Reading an antibody interface on a STAS domain protein

The target, a STAS domain-containing protein from Gammaproteobacteria: MFGNEWMTTHMAESITYQLEKFSDISKAESLHEKLESYLNDGVNVSIDASQVERIDTSAMQILLSLFATMEKQHMQYSISNPSEPFVKAASLLGVSEFLKLQH

The starting antibody Fv: VH: EVQLVESGGGLVQPGGSLRLSCAASGFDIEYNPIHWVRQAPGKGLEWIGEINENFGITNVHEKFKDRFTISVDKAKNSAYLQMNSLRAEDTAVYYCTRWVRDQDNGELEVVWGQGTLVTVSS VL: DIQLTQSPSSLSASVGDRVTITCRASESVKKGKRNKLQWYQQKPGKAPKLLIYAASKLQSGVPSRFSGSGSGTDFTLTISSLQPEDFATYYCQQNYYGVTFGQGTKLEIK

Backbone model:
């Protein structure tokens, strides 16, 4: 009760952020800056991974770092509608459970 | 173009029930929070609650949680406000609204429906 | 709930006047550097229209005569030179802890 009501109340602002088709190292800094701004502003984040055709380790590490920080701050995060390539990349890196992938 | 359209308002007797619909176009309601807000005639805005399917969250203000329920039908891209045990003070225009930050420019994007009138009168 | 108290509840002003409306929150609505406070304009029979978000950021398409200021618990909406189309009711709204609206300020032409 206490934790859920507290988190729900703080979650009045949220965003669904759509990842690009190709989430590679060339896009990593821009992705990091945008996601960090949401963290700093207290905005809960759902990552829409439905369009992802390729995601490399650098982009995946940014998501992992963001979600770890959001967890510590009692913010909500999720991966929504992950594409087959996204799921495969997460599986190969052994982070599917940490990312809360729902199949 | 993002739009929200409320429907289902009308005249209902005290103690009755009514279900309002909020049809969304231009975005997937499953991935976006929807809020319900009402405004009694000549009065201010009052938040009722929200639903955000992405996080499995449904919040209804304590004032309403025993009588009002918010839900989503993904196939129809619509949200619903189920109102039970209606009272005269529930007479109001009911709005659905979407408040999200644009992922590219960081602006708060706000869309309101035009509202649907509910009148509770014997 | 975080209560928002607007002042004044109503006022009359003339075209060209400078108008200020205040909003006081019962507790801080600031997360980090972001004030989770918005200002809306509402005309009779219409849905509210967003003017200002994050206390001071002007929404696209809103005239620059509108401005917002304040932080934490005390906020102000300013209209620098009142125009005929500005006669409306104004609401502040917070989304830091739940969602609440101020009681509204009705701005009428004198």
């Amino acid at each position: 009760m206490f934790g859920n009501e507290w988190m729900t109340t703080h979650m009045a602002e949220s965003i669904t952020y759509q990842l690009e088709k190709f989430s590679d190292i060339s896009k990593a800094e821009s992705l990091h800056e945008k996601l960090e701004s949401y963290l700093n502003d207290g905005v809960n984040v759902s990552i829409d991974a439905s369009q992802v055709e390729r995601i490399d380790t650098s982009a995946m590490q940014i998501l992992l770092s963001l979600f770890a920080t959001m967890e510590k701050q009692h913010m909500q995060y999720s991966i929504s509608n992950p594409s087959e390539p996204f799921v495969k990349a997460a599986s190969l890196l052994g982070v599917s459970e940490f990312l809360k992938l729902q199949h | 173009e993002v739009q929200l359209v409320e429907s289902g308002g009308g005249l209902v007797q005290p103690g009755g029930s009514l279900r309002l619909s909020c049809a969304a176009s231009g975005f997937d309601i499953e991935y976006n929070p929807i809020h319900w807000v009402r405004q009694a005639p000549g009065k201010g805005l009052e938040w009722i609650g929200e639903i955000n399917e992405n996080f499995g969250i449904t919040n209804v203000h304590e004032k309403f949680k025993d009588r009002f329920t918010i839900s989503v039908d993904k196939a129809k891209n619509s949200a619903y406000l189920q109102m039970n045990s209606l009272r005269a003070e529930d007479t109001a225009v009911y709005y659905c609204t979407r408040w999200v930050r644009d992922q590219d420019n960081g602006e708060l994007e706000v869309v309101w429906g035009q509202g649907t009138l509910v009148t509770v009168s014997s | 709930d975080i209560q928002l108290t607007q002042s004044p509840s109503s006022l009359s002003a003339s075209v060209g006047d400078r108008v200020t409306i205040t909003c006081r929150a019962s507790e801080s609505v600031k997360k980090g550097k972001r004030n989770k406070l918005q200002w809306y304009q509402q005309k009779p029979g219409k849905a509210p229209k967003l003017l200002i978000y994050a206390a001071s950021k002007l929404q696209s398409g809103v005239p620059s005569r509108f401005s917002g200021s304040g932080s934490g618990t005390d906020f102000t909406l300013t209209i620098s030179s009142l125009q005929p189309e500005d006669f409306a009711t104004y609401y502040c709204q917070q989304n830091y802890y739940g969602v609440t609206f101020g009681q509204g300020t009705k701005l009428e032409i004198k």

The site spans the target's residues from Met7 to Gln18, a helical face bearing Lys34, Tyr38 and Asp41, and the strands around Ser46 and Ser78. Antibody residues are marked VH or VL and numbered sequentially along each chain; unmarked residues are the target's. All structures and outcomes here are computed, not measured. Each trial alters the parent, the best design so far.

Trial 1 changes VL Tyr96 to Val in CDR-L3, where the tyrosine only grazes His10. Is this a gain or a loss for binding? Prediction: seemingly a gain, and it becomes the parent. VL Val96 forms a backbone hydrogen bond with Ala12, and the backbone bond of VL Gly98 moves from Thr9 to His10. The smaller side chain may let the two backbones pair better.

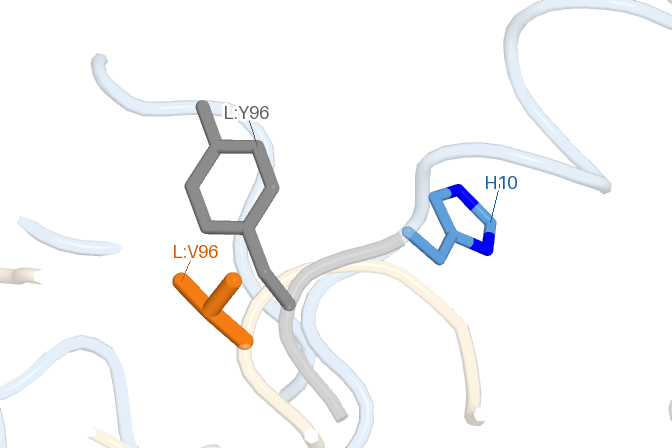
VL Tyr96 to Val beside His10, with the old side chain gray, the new one orange and the target blue. Here and below, any dashes link polar atoms that lie close in one sampled model; only those that persist from model to model count as bonds in the text.

Trial 2 combines VH Phe55 to Asp with VH Arg101 to Leu. The CDR-H2 phenylalanine lies against Ser14, Asn44 to Ser46 and Gln76 to Ser78; the CDR-H3 arginine forms salt bridges with Glu13 and Asp41. Should these go into affinity maturation? Prediction: no, they seem to undermine binding badly. The antibody shifts, VH Asp55 finds no lasting partner, and VH Leu101 rests on Val43. Lost packing and lost charge pairing could both contribute.

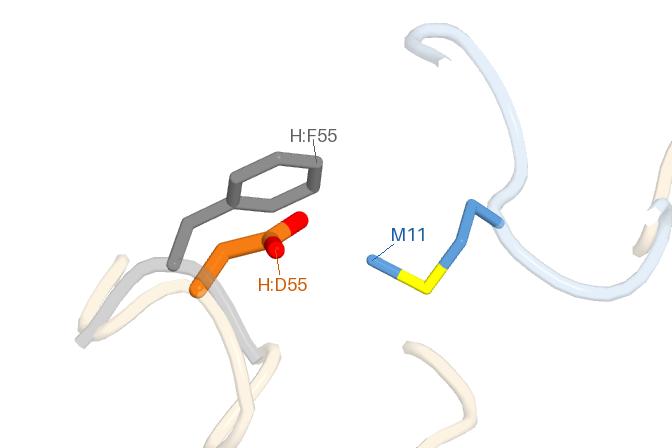
VH Phe55 to Asp near Met11, with the old antibody laid onto the new pose.

Trial 3 makes VH Arg101 to Tyr, VH Asp104 to Phe and VL Val99 to Thr. The arginine holds its acidic pair, while the others brush Lys34 and Ala12 respectively. Could this cost some grip? Prediction: yes, the grip loosens greatly. VH Tyr101 hydrogen-bonds to Glu13 and leans on Ile15; the other new residues make no stable contact. A neutral hydroxyl probably substitutes poorly for a positive charge.

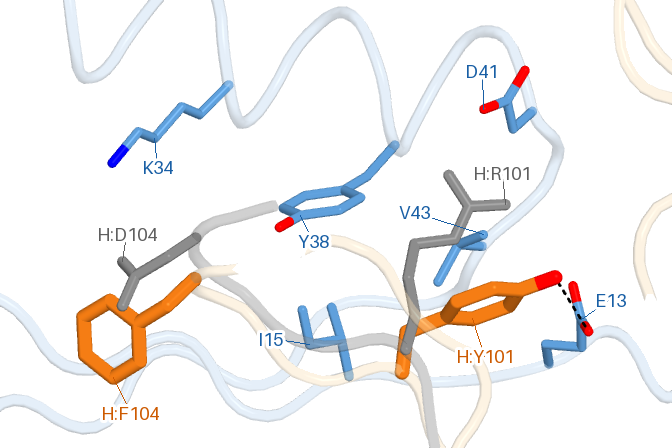
VH Arg101 to Tyr and VH Asp104 to Phe, with Glu13, Ile15, Lys34 and Asp41.

Trial 4 pairs VH Asp104 to Ala, at the fringe by Lys34, with VL Tyr97 to Gly, where the ring lies on Thr9 and Met11. Which way does this push binding? Prediction: sharply downward. Neither replacement keeps hold of the target. Losing the ring's broad surface is the likelier cause.

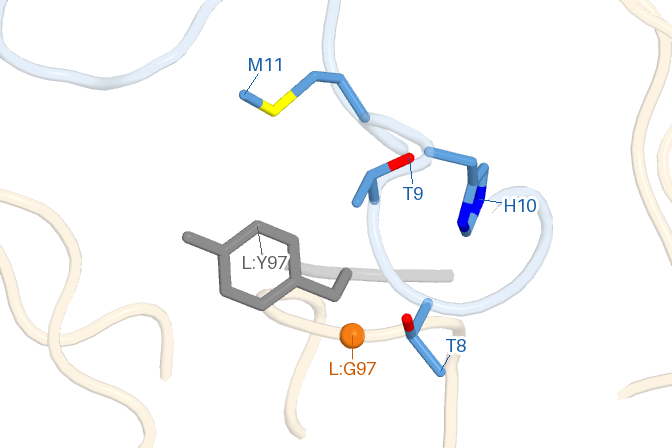
VL Tyr97 to Gly, with Thr8 through Met11.

Trial 5 makes VH Arg101 to Met, VL Lys36 to Tyr and VL Tyr97 to Arg. Like the arginine, the CDR-L1 lysine pairs with Glu13, and it also bonds to the backbone of Asp41 and Gly42; the tyrosine covers Thr9 and Met11. Is this favourable? Prediction: no, strongly unfavourable. No reliable complex emerges, so new contacts cannot be read. Removing both positive partners of Glu13 is a plausible cause.

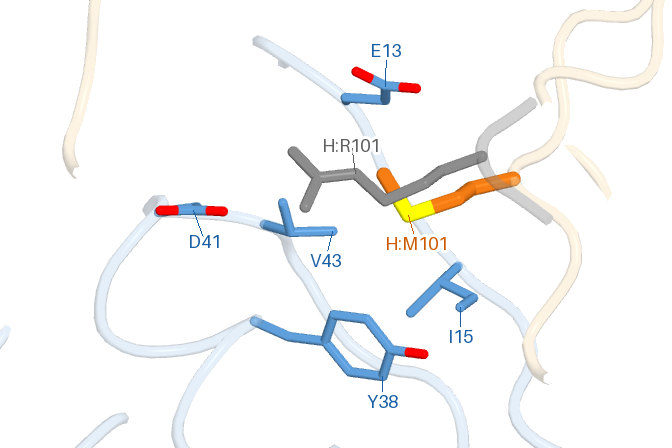
VH Arg101 to Met, with Glu13, Ile15, Tyr38 and Asp41.

Trial 6 makes VH Tyr31 to Phe, VH Asn52 to Gly and VH Gln103 to Ser. The CDR-H1 tyrosine hydrogen-bonds to Thr16 and Asn81, and the asparagine to Ser14. The glutamine lies on Tyr17 and bonds to Gln18, Lys34 and Tyr38. Does binding get worse or better? Prediction: worse, most likely. The antibody shifts, VH Phe31 meets Ser80, VH Gly52 skims Met11, and VH Ser103 touches Ile15, keeping only the Lys34 bond. The stripped polar groups may share the blame.

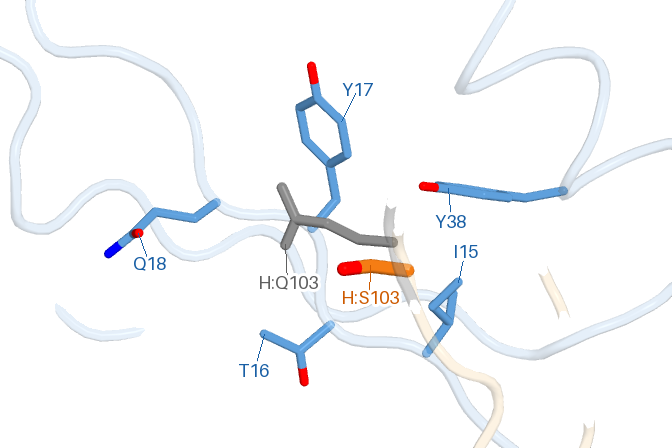
VH Gln103 to Ser, with Ile15 through Gln18 and Tyr38.

Trial 7 makes VH Asn52 to Arg and VH Ile57 to Ser in CDR-H2. The asparagine bonds to Ser14, and the isoleucine grazes Gln76. Gain or loss? Prediction: seemingly a gain, and both changes enter the parent. VH Arg52 hydrogen-bonds to the backbone of Met11 and Ala12, and both new residues bond to Gln76. Arginine's reach and serine's hydroxyl appear to suit this polar spot, though their shares cannot be separated.

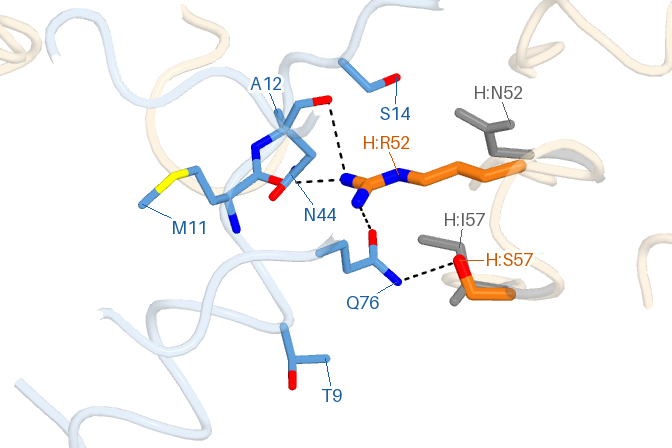
VH Asn52 to Arg and VH Ile57 to Ser, with Met11, Ala12, Ser14 and Gln76.

Trial 8 makes VH Phe55 to Tyr, on the strands, and VH Arg101 to Lys, between Glu13 and Asp41. Do these belong in affinity maturation? Prediction: no, they seem to weaken binding greatly. VH Tyr55 keeps most of the packing and bonds to the backbone of Val45 and Ser46, but VH Lys101 lies on Ile15 and Tyr38 without salt bridges. Charge alone may not replace arginine's forked tip.

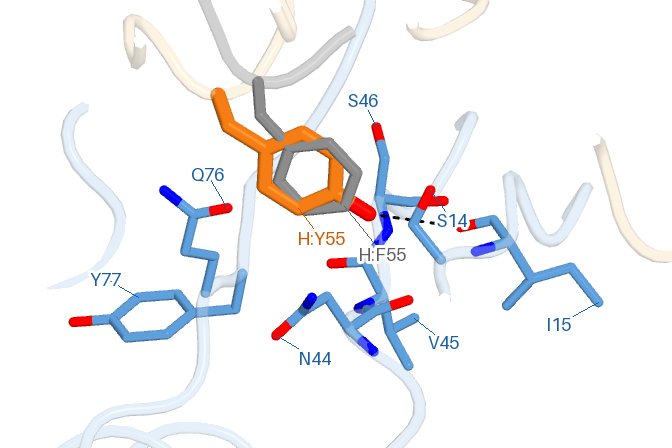
VH Phe55 to Tyr, with Asn44 through Ser46, Gln76 and Tyr77.

Trial 9 changes VH Asn54 to Phe. This CDR-H2 asparagine bonds to Thr16, touches Ser46 and reaches Ser78 through its backbone. Could the grip suffer? Prediction: no, it stays about as before, and the parent is retained. VH Phe54 keeps the backbone bond and sits against Ser14 and Ser46, perhaps offsetting the lost Thr16 bond.

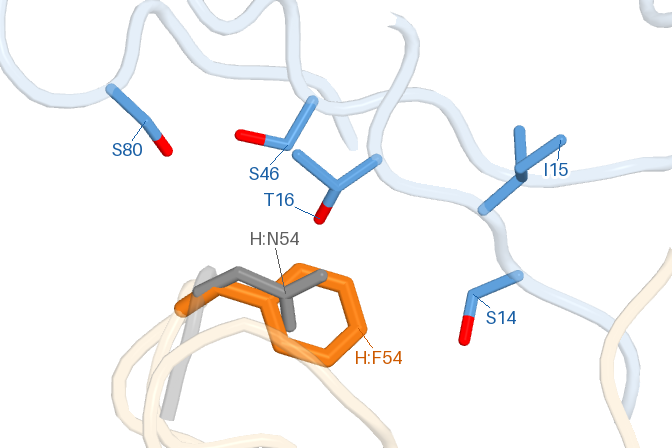
VH Asn54 to Phe, with Ser14, Thr16 and Ser46.

Trial 10 pairs VH Phe55 to Val, on the strands, with VL Glu27 to Val, where the CDR-L1 glutamate touches Met1. In which direction does binding move? Prediction: downward. VH Val55 only skims Ser46 and Ser78, and VL Val27 loses touch with the target. Valine is probably too small to cover the ring's patch.

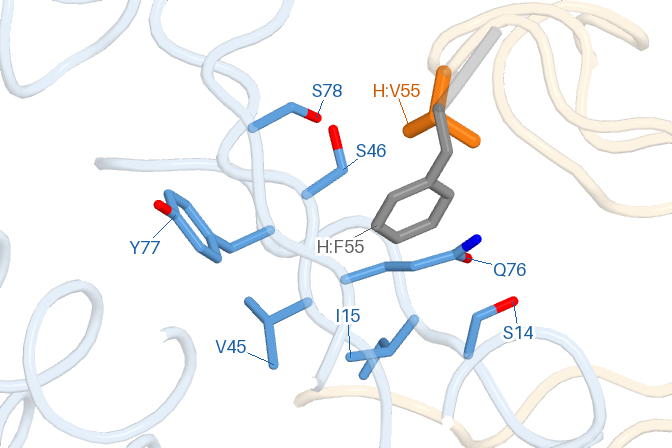
VH Phe55 to Val, with Val45, Ser46 and Gln76 through Ser78.

Trial 11 makes VH Arg101 to Lys at the acidic pair, plus VL Gly32 to Leu and VL Val99 to Leu, which brush Asn40 and Ala12 respectively. Is this favourable for binding? Prediction: no, very unfavourable. VH Lys101 bridges to Glu13 but not Asp41, VL Leu32 settles on Asn40, and VL Leu99 still grazes Ala12. Lysine again seems an incomplete substitute, though the leucines may also disturb their loops.

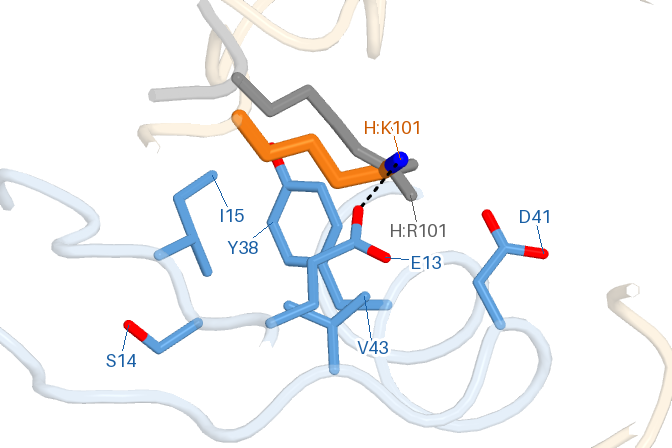
VH Arg101 to Lys, with Glu13, Asp41 and Val43.

Trial 12 combines VH Phe55 to Leu, on the strands, with VL Gly98 to Pro, where glycine pairs with the backbone of His10. Worse or better? Prediction: much worse, most likely. The antibody has no dependable placement. Leucine lacks the flat ring, and proline is rigid and has no backbone NH; either could matter.

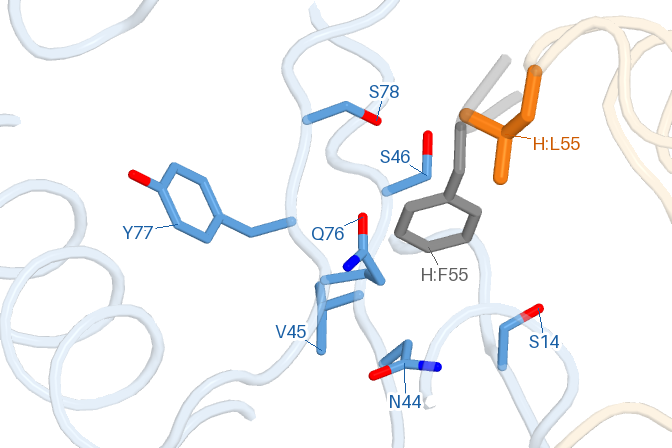
VH Phe55 to Leu, with Ser14, Asn44 through Ser46 and Tyr77.

Trial 13 makes VH Arg52 to Tyr, VH Phe55 to Tyr and VL Lys31 to Arg. The old residues respectively bond to Met11, Ala12 and Gln76, cover the strands, and lie on Asp41 and Gly42. Is this a gain or a loss? Prediction: seemingly a large loss. The antibody shifts; VH Tyr55 again bonds to the strand backbone, VH Tyr52 merely rests on Ser14, and VL Arg31 makes only glancing contacts. Losing the bonds of VH Arg52 probably contributes.

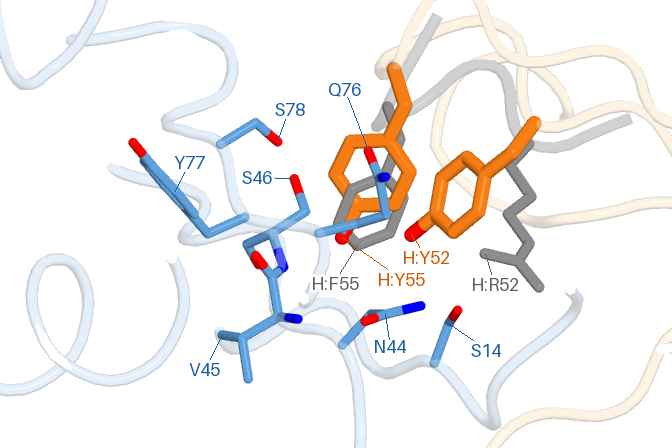
VH Phe55 to Tyr and VH Arg52 to Tyr, with Ser14, Val45, Ser46 and Gln76.

Trial 14 makes VH Phe55 to Glu on the strands and VH Arg101 to Tyr at the acidic pair. Should these be taken forward? Prediction: no, they seem to harm binding severely. In a shifted complex, VH Glu55 only brushes Ser14, while VH Tyr101 lies among Ile15, Tyr38 and Val43 and bonds to Asp41. That packing apparently cannot repay the lost ring and salt bridges.

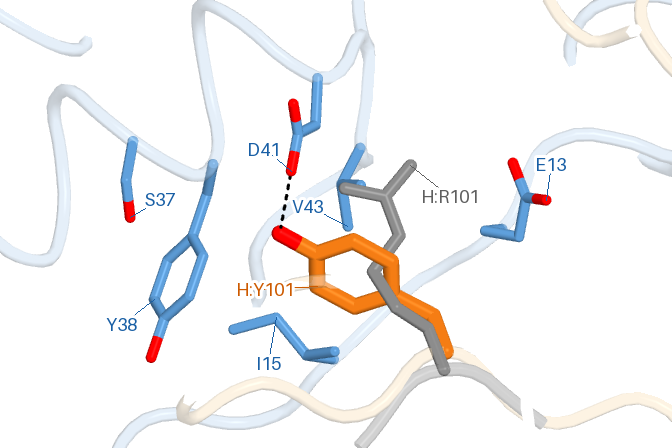
VH Arg101 to Tyr, with Glu13, Ile15, Tyr38 and Asp41, and the old antibody laid onto the new pose.

Trial 15 makes VH Tyr31 to Leu, VH Pro33 to Ala and VH Trp99 to Phe. The tyrosine contacts Thr16, Asp48, Ser80 and Asn81, the proline grazes Ser14, and the CDR-H3 tryptophan has no lasting target contact. Could this cost grip? Prediction: no, the grip tightens, giving a new parent. VH Leu31 keeps only Thr16, the other two contact the target no more than before, and VH Asn54 gains bonds to Ser46 and Ser80. The loops may settle better, but the contacts do not clearly explain the gain.

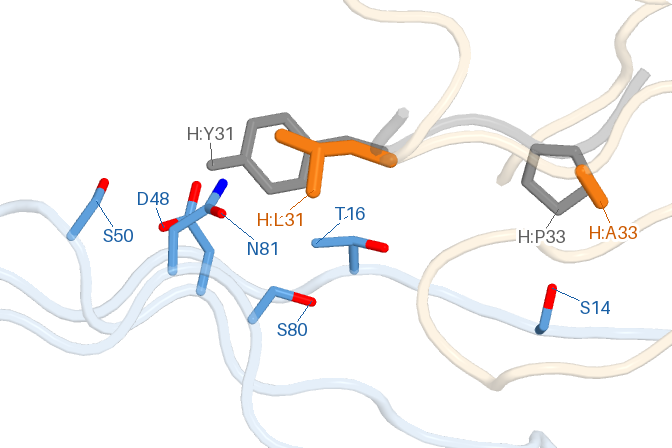
VH Tyr31 to Leu and VH Pro33 to Ala, with Ser14, Thr16, Ser80 and Asn81.

Trial 16 pairs VH Gln103 to Gly with VL Tyr97 to Arg. The glutamine links Tyr17 and Gln18 to the helix; the tyrosine now lies on Met7 and Met11. Where does this push binding? Prediction: far downward. VH Gly103 keeps only a backbone bond to Tyr38, and VL Arg97 touches Thr8. New salt bridges elsewhere apparently cannot make up for the missing side-chain contacts.

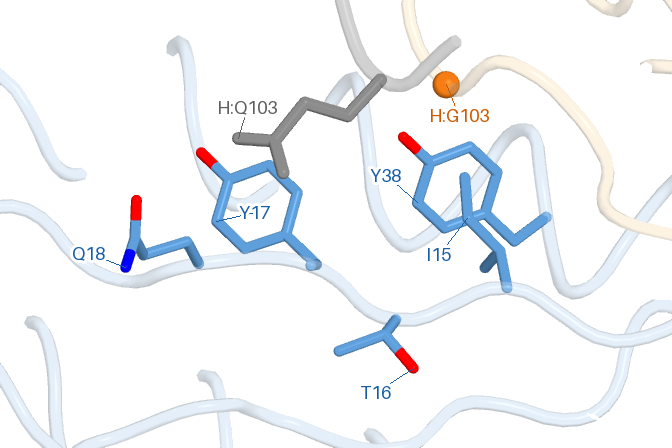
VH Gln103 to Gly, with Tyr17, Gln18 and Tyr38.

Trial 17 makes VH Phe55 to Tyr on the strands and VH Gln103 to Ile beside Tyr17 and Gln18. Is this favourable? Prediction: no, highly unfavourable, with no trustworthy complex to inspect. Isoleucine cannot make glutamine's side-chain bond, though the added hydroxyl may also be at fault.

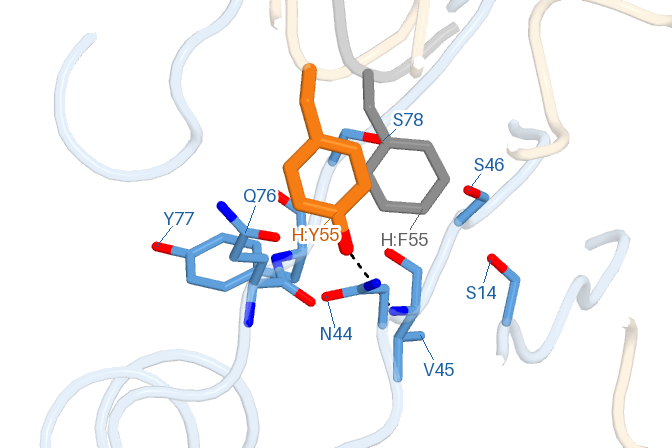
VH Phe55 to Tyr, with Asn44 through Ser46 and Gln76 through Ser78.

The best design comes from trial 15 and also carries the changes of trials 1 and 7. Its interface is modelled with confidence, and it is predicted to bind far better than the start.

Its sequence: VH: EVQLVESGGGLVQPGGSLRLSCAASGFDIELNAIHWVRQAPGKGLEWIGEIRENFGSTNVHEKFKDRFTISVDKAKNSAYLQMNSLRAEDTAVYYCTRFVRDQDNGELEVVWGQGTLVTVSS VL: DIQLTQSPSSLSASVGDRVTITCRASESVKKGKRNKLQWYQQKPGKAPKLLIYAASKLQSGVPSRFSGSGSGTDFTLTISSLQPEDFATYYCQQNVYGVTFGQGTKLEIK

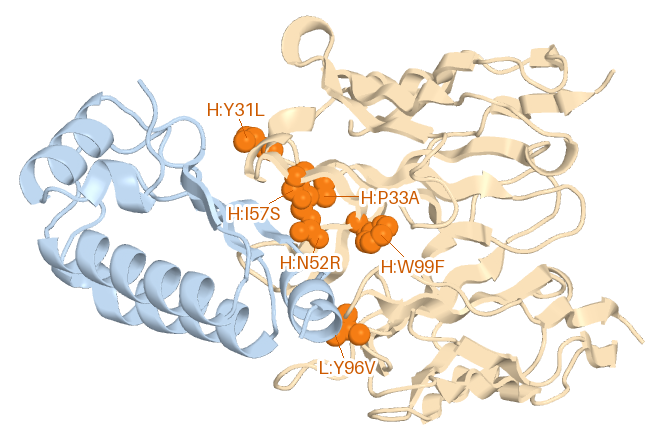
The final complex, with the target pale blue, the antibody pale orange and side chains differing from the start as orange spheres.

The predictions favour arginine at VH 101 for Glu13 and Asp41, supported by VL Lys36, and phenylalanine at VH 55 across the strands. They favour glutamine at VH 103 against Tyr17 and Gln18, and tyrosine at VL 97 over the methionines. Every design replacing one of these fares worse, although always with other changes alongside, so individual blame is inferred.

The predicted gains come with valine at VL 96 for backbone pairing, arginine at VH 52 with serine at VH 57 around Gln76, and the smaller set of VH Leu31, Ala33 and Phe99. VH 54 accepts asparagine or phenylalanine. The predictions argue against acidic or smaller residues at VH 55, neutralising the partners of Glu13, proline at VL 98, and assuming that lysine for arginine or tyrosine for phenylalanine is harmless.